# Editing a minibinder against the flavin reductase RutF

A tyrosine on a β-strand is the landmark of this site, which also presents a histidine, an arginine and several nonpolar side chains. The target is RutF, a gammaproteobacterial NADH-FMN oxidoreductase of the flavin reductase (DIM6/NTAB) family, possibly one domain of the full protein.

Target sequence: MQQDSKECRYPETSGSTCTKTAEQDVGPATAHEQRQCRNALGRFTTGVCIVSAYDAVRGPIAMTINSFSSLSLDPCLIQWNIKKKSLCYSLFSQLHSYAISVLSEKQSDISSRYSKAGDHVMNPDDYSISATGLPYVKGCLVHFECRNWRLIDAGDHKIVVATVDKFSTGSEERPLVFFGGKYWPLHID

Starting binder: MKDLEDMTYDELLREFKRLHKELTRSKDSGDYEEHERLYRQYRAVEKALHLAFLRSSESKKSN

Predicted structure:
Amino acid sequence: MQQDSKECRYPETSGSTCTKTAEQDVGPATAHEQRQCRNALGRFTTGVCIVSAYDAVRGPIAMTINSFSSLSLDPCLIQWNIKKKSLCYSLFSQLHSYAISVLSEKQSDISSRYSKAGDHVMNPDDYSISATGLPYVKGCLVHFECRNWRLIDAGDHKIVVATVDKFSTGSEERPLVFFGGKYWPLHID
Amino acid sequence: MKDLEDMTYDELLREFKRLHKELTRSKDSGDYEEHERLYRQYRAVEKALHLAFLRSSESKKSN
């Protein structure tokens, strides 16, 4: 049933109304429409991870992601997404093996460092080497040692599906949270 | 092939690059056993190369 003719009981200084939520169609998009969609998608909270690997030319490299998801326990699979037009796409899309480190609330600076444009070379102070030779973020909550299984085209990204060969739990700190395009701590009672 | 501990940095680097290409190619072949064999070799060389990289970096800092 439509809310009609009756005035909203709560006047709004911001101009919003109480009778209807805003609706937006998604289609071929201008930059403005893409920002609106990104903002709506950003209401879904995520953790924050670092993908890190050894590169033959550059040494240890890393990039920040917020698209990490579990996928399967048998076999143990995870997924994450890589943007095709990213400047670092060729660097990370060709990896066979890497670590994914889940960041703590104290590591927003590390997240910012590897989300920016640049050469993605890891600061020596940011990582340790696993027993199998992979760089992972010092002080992270857990790192997963991953082996790529499949890359799947999906619009302007590829979905990366990988097996988890090993994991190591680390810090018992609270996680770094990404919500509304910003970093937040998680409140736990 | 030499044992990994007897290989120079340049030999490790060449082997790493070779195995990287072969591993990519073997995924398309459908030969699962060959792909697994290449992956094990790739990971062993990758670790050896990364450790050699770290030793080189530490030596430069001490100078």

The 63-residue binder met the target with two helices. Each trial edited the working design, meaning the best so far, and was compared with it. All structures and binding effects here were computed, not measured.

## 1. Y39A

For Y39A, the predicted effect on binding was strongly unfavorable. The binder's tyrosine, on helix 2, had rested against target R147, and with alanine no reliable complex emerged. An aromatic ring offers arginine a broad surface that a methyl group probably could not replace. The edit was dropped.

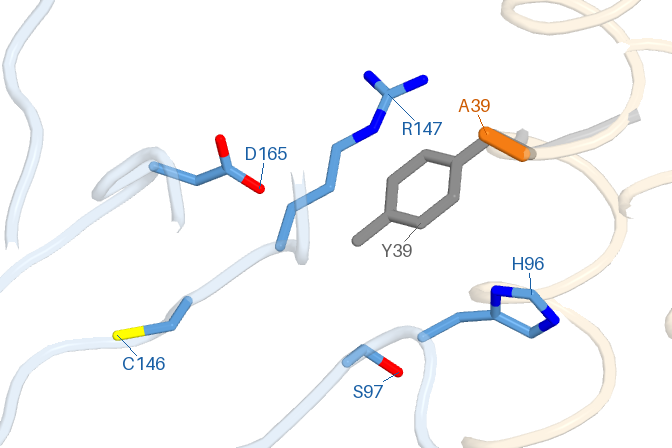
Y39A overlaid on the earlier pose near target H96, S97 and R147, with the old side chain gray, the new one orange and target residues blue. These views use one predicted model apiece and draw its polar contacts as dashes; the discussion ignores those that don't recur across predictions.

## 2. E46L

Edited by E46L, the binder was predicted to bind much less strongly. The helix 2 glutamate had hydrogen-bonded to target S97, whereas leucine leaned on target G133 and L134. Binder R43 gained a salt bridge to target E145 but left S97, and binder K27 lost its bond to the target's W149 backbone. Nonpolar contact apparently could not replace the polar pairing, and E46 stayed.

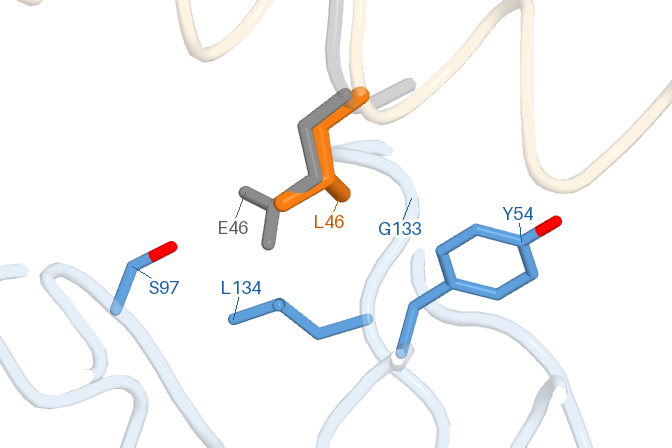
E46L beside target Y54, S97, G133 and L134.

## 3. L13V

The short version for L13V: better predicted binding. On helix 1, leucine had pressed against target A56, which the shorter valine only grazed. Reduced contact does not itself explain a gain, though a smaller residue may have sat more easily beside this loop. V13 entered the working design.

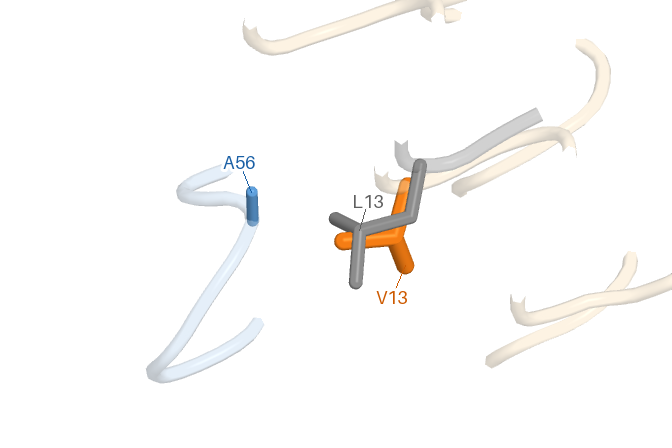
L13V beside target A56.

## 4. G30E

G30E came out neutral for predicted binding. Neither residue made lasting target contact from the loop between the binder's helices, although binder K27 lost its bond to the target's W149 backbone. The edit was not kept.

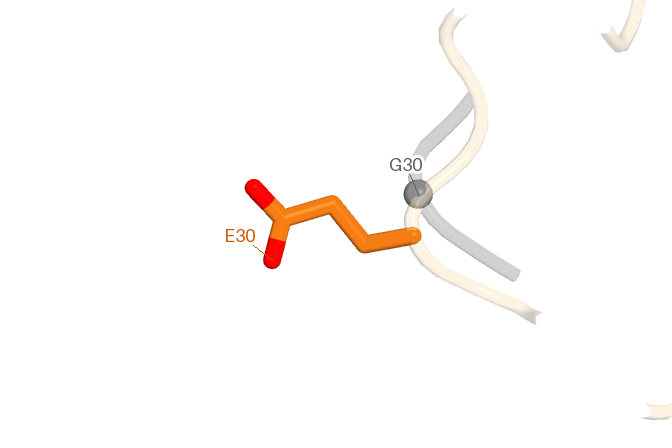
G30E, with no target residue close enough to draw.

## 5. H50R

With H50R, the binder was expected to bind far less strongly. The helix 2 histidine had nestled among target Y54, P60, I129 and P135 and hydrogen-bonded to the G133 backbone. Arginine gave no dependable binding arrangement, plausibly because a long, charged side chain suited this largely nonpolar pocket poorly. The edit was dropped.

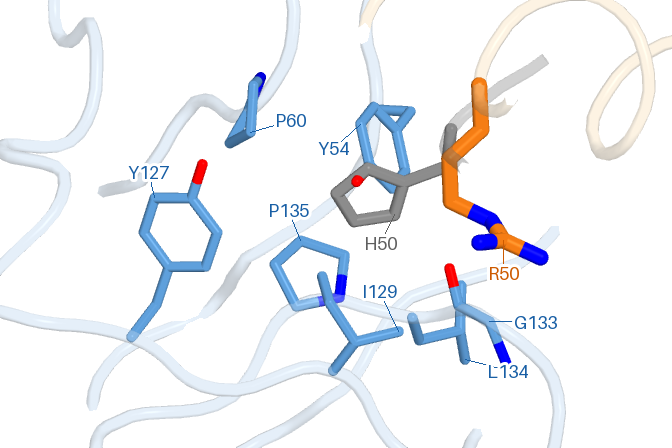
H50R among target Y54, P60, I129, G133 and P135.

## 6. K47E

In short, K47E meant much worse predicted binding. The helix 2 lysine had lain along target T132 and G133 and donated a hydrogen bond to the A131 backbone. Glutamate, unable to donate to a carbonyl, retained only the T132 contact. Other losses included the bond from binder T24 to target H96, suggesting a wider disturbance. K47 stayed.

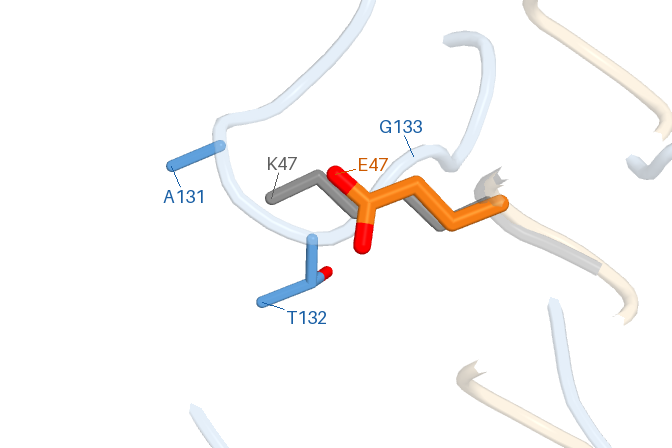
K47E beside target A131, T132 and G133.

## 7. E36H

The computed effect of E36H on binding was unfavorable. On helix 2, glutamate had formed a salt bridge with target R147, which histidine merely brushed. Binder K27 gained a bond to the target's N148 backbone and binder Y39 reached target S97, but these apparently did not offset the lost charge pair. E36 stayed.

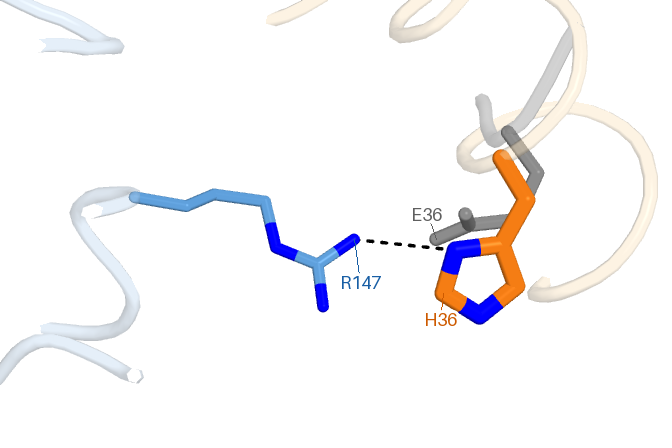
E36H beside target R147.

## 8. L54F

Given L54F, the binder was predicted to bind less strongly. Both side chains, late in helix 2, touched target Y127 and I129, so the contacts did not explain the decline. The larger, rigid ring may have fitted less well. Leucine stayed.

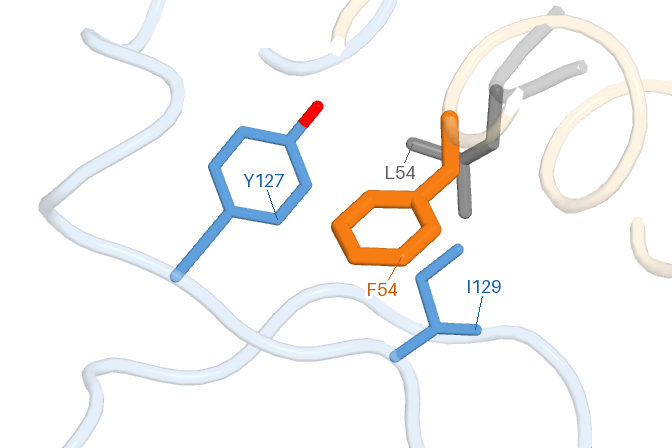
Binder L54F beside target Y127 and I129.

## 9. L49A

The short version for L49A: stronger modelled binding. Alanine on helix 2 still touched target Y54, as leucine had. It may have given the ring more room, and alanine also favors helices. A49 joined V13 in the working design.

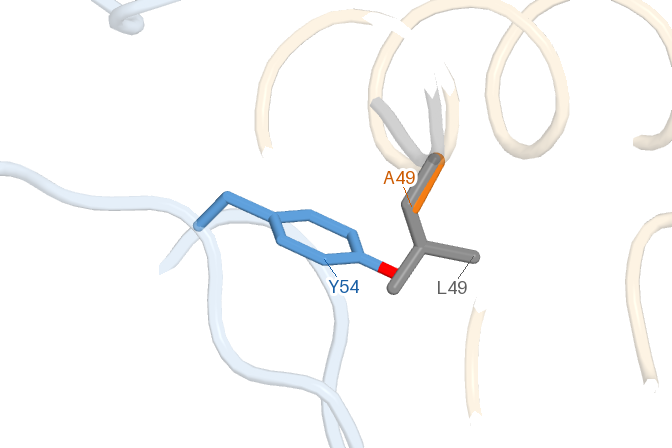
L49A beside target Y54.

## 10. Y32D

Y32D was neutral for computed binding. This helix 2 position had no sustained target contact with either residue, which probably explained its tolerance of a new charge. Binder L54 lost touch with target Y127 at no evident cost. The edit was not kept.

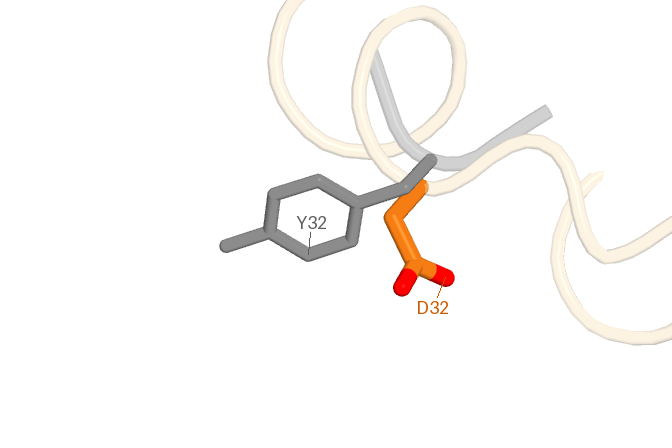
Y32D, with no target residue close enough to draw.

## 11. H35S

Edited by H35S, the binder was expected to bind about as strongly. Histidine and serine alike only skimmed target R147 from helix 2, suggesting a peripheral position. Shifts elsewhere, including binder F53 reaching target R58, brought no net benefit. H35 stayed.

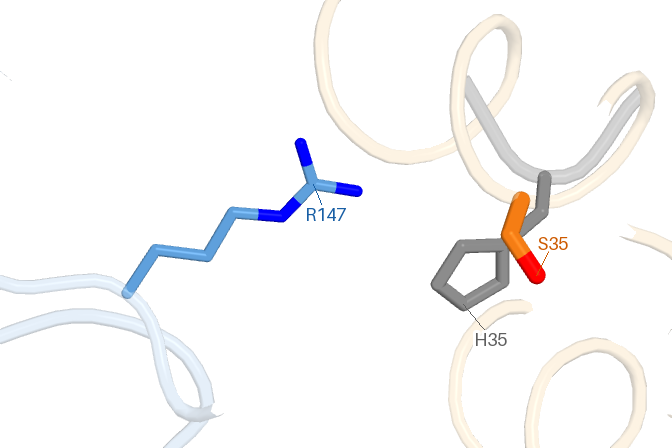
H35S near target R147.

## 12. E46F

In brief, E46F gave far worse predicted binding. The glutamate had been touching target Y54 as well as bonding to S97, and phenylalanine yielded no trustworthy complex. Like leucine, it could not form that hydrogen bond, and its bulk may have added crowding. E46 stayed.

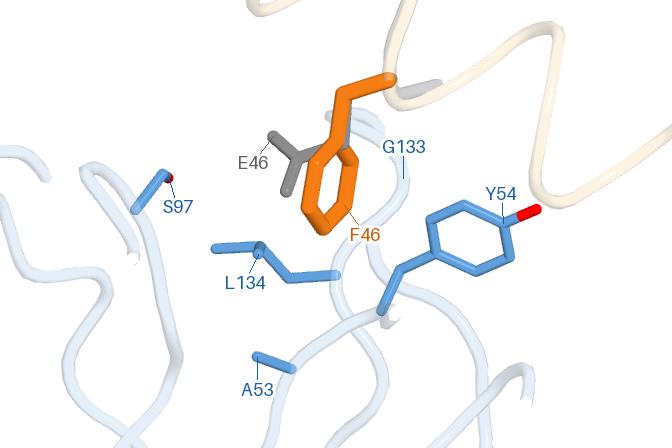
E46F near target Y54, S97, G133 and L134.

## 13. H50L

The predicted effect of H50L on binding was favorable. Leucine kept histidine's contacts with target Y54, P60 and I129 but gave up P135 and the bond to the G133 backbone. Binder Y9 gained a bond to the target's A56 backbone, and binder V13 replaced F16 and K17 against A56. Binder F53 also reached target R58.

Alongside the arginine result, this suggested that a compact nonpolar fit mattered more in the pocket than the histidine's hydrogen bond. L50 joined V13 and A49 in the working design.

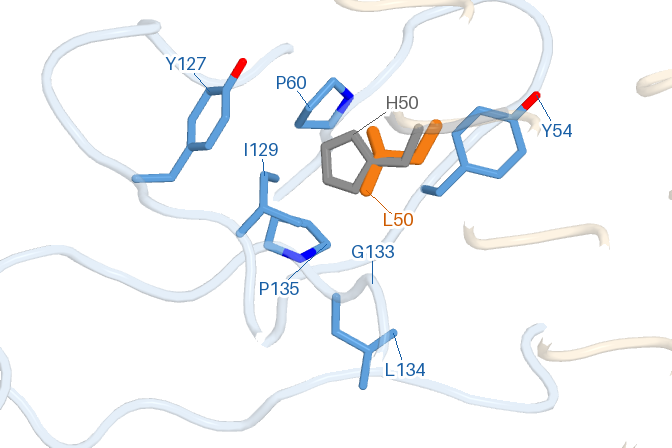
H50L among target Y54, P60, I129, G133 and P135.

## 14. A49I

With A49I, the binder was predicted to bind much less strongly. Isoleucine still touched target Y54, but the new contacts of binder Y9, V13 and F53 disappeared, and binder F16 and K17 returned to target A56. The β-branched side chain may have forced the helices to sit differently. Both leucine and isoleucine had now fared worse than alanine, which stayed.

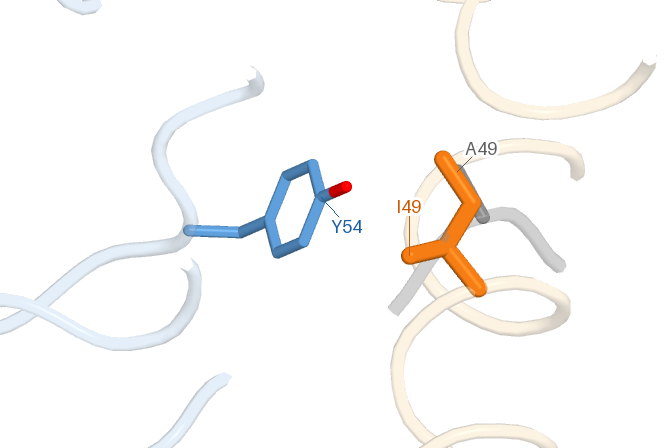
A49I beside target Y54.

## 15. G30E

The short version for G30E, retried on the updated working design: no real change in predicted binding. The binder's loop position again stayed clear of the target, leaving the added charge without a partner there. Glycine stayed.

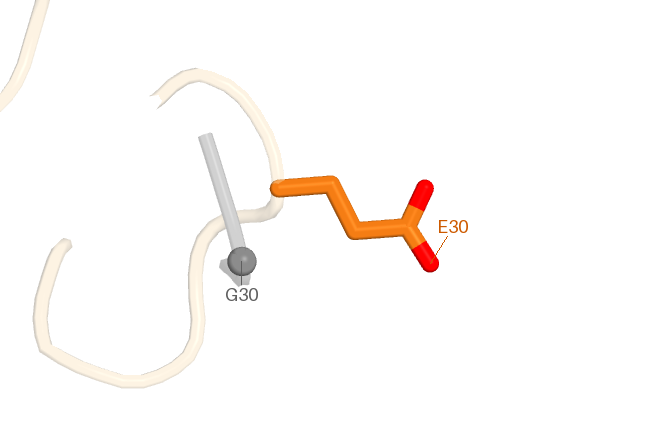
G30E in the updated design, with no target residue close enough to draw.

## 16. Y39L

For Y39L, the computed effect on binding was strongly unfavorable. Replacing the ring that lay against target R147 again left no credible bound arrangement. Since leucine fared like alanine, nonpolar bulk seemed insufficient, and the tyrosine's flat face or hydroxyl probably mattered. Y39 stayed.

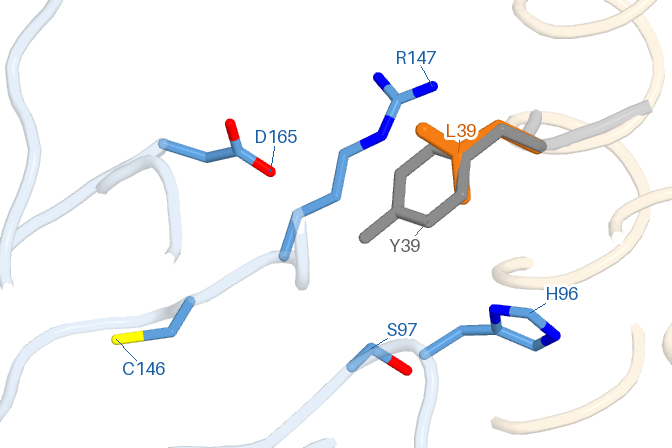
Y39L overlaid on the earlier pose near target H96, S97 and R147.

## 17. K27M

Edited by K27M, the binder was expected to bind about as strongly. The helix 1 lysine had hydrogen-bonded to the target's W149 backbone, while methionine made only glancing contact with target H96, N148 and W149. As the first G30E trial had hinted, that bond appeared dispensable. The edit was not kept.

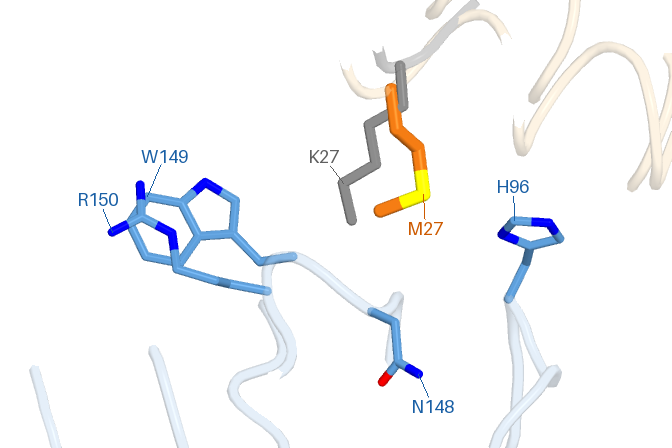
K27M near target H96, N148 and W149.

## The resulting design

The best design carried L13V + L49A + H50L. It was predicted to bind far better than the starting binder, with a confidently modelled interface.

Final binder: MKDLEDMTYDELVREFKRLHKELTRSKDSGDYEEHERLYRQYRAVEKAALLAFLRSSESKKSN

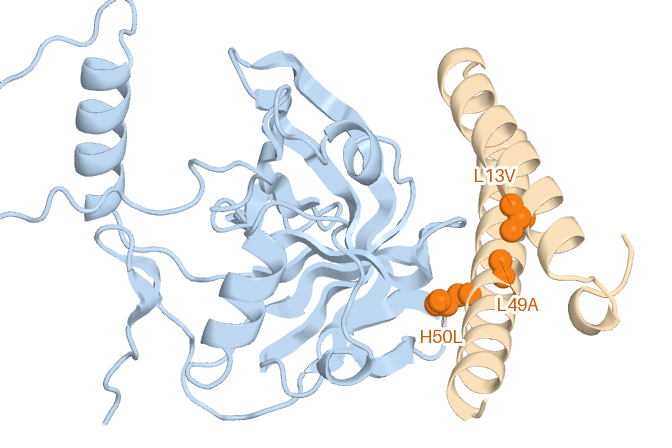
The final complex, with the target pale blue, the binder pale orange and the changed side chains as orange spheres.

## What this target wants from a binder

The predictions favored modestly sized nonpolar side chains around target Y54, P60 and I129. Leucine suited binder positions 50 and 54, where arginine and phenylalanine, respectively, did worse. Position 49, against target Y54, favored alanine over leucine or isoleucine, and position 13, by target A56, favored valine over leucine.

The rest of helix 2 needed specific partners. The predictions favored binder Y39 and E36 against target R147, binder E46 bonding to target S97, and binder K47 donating to the target's A131 backbone. They argued against aliphatic residues at 39, hydrophobic ones at 46, an acid at 47 and loss of the charge at 36.

Binder H20, L23, T24 and Y42 surrounded target H96, and binder R43 bonded to target T132, but none was edited, so their preferences remained untested. Binder positions 27, 30, 32 and 35 tolerated the edits tried without gaining from them. Overall, the predictions favored keeping helix 2's partners for target R147, S97 and A131 while avoiding excess bulk or charge in the pocket beside target Y54.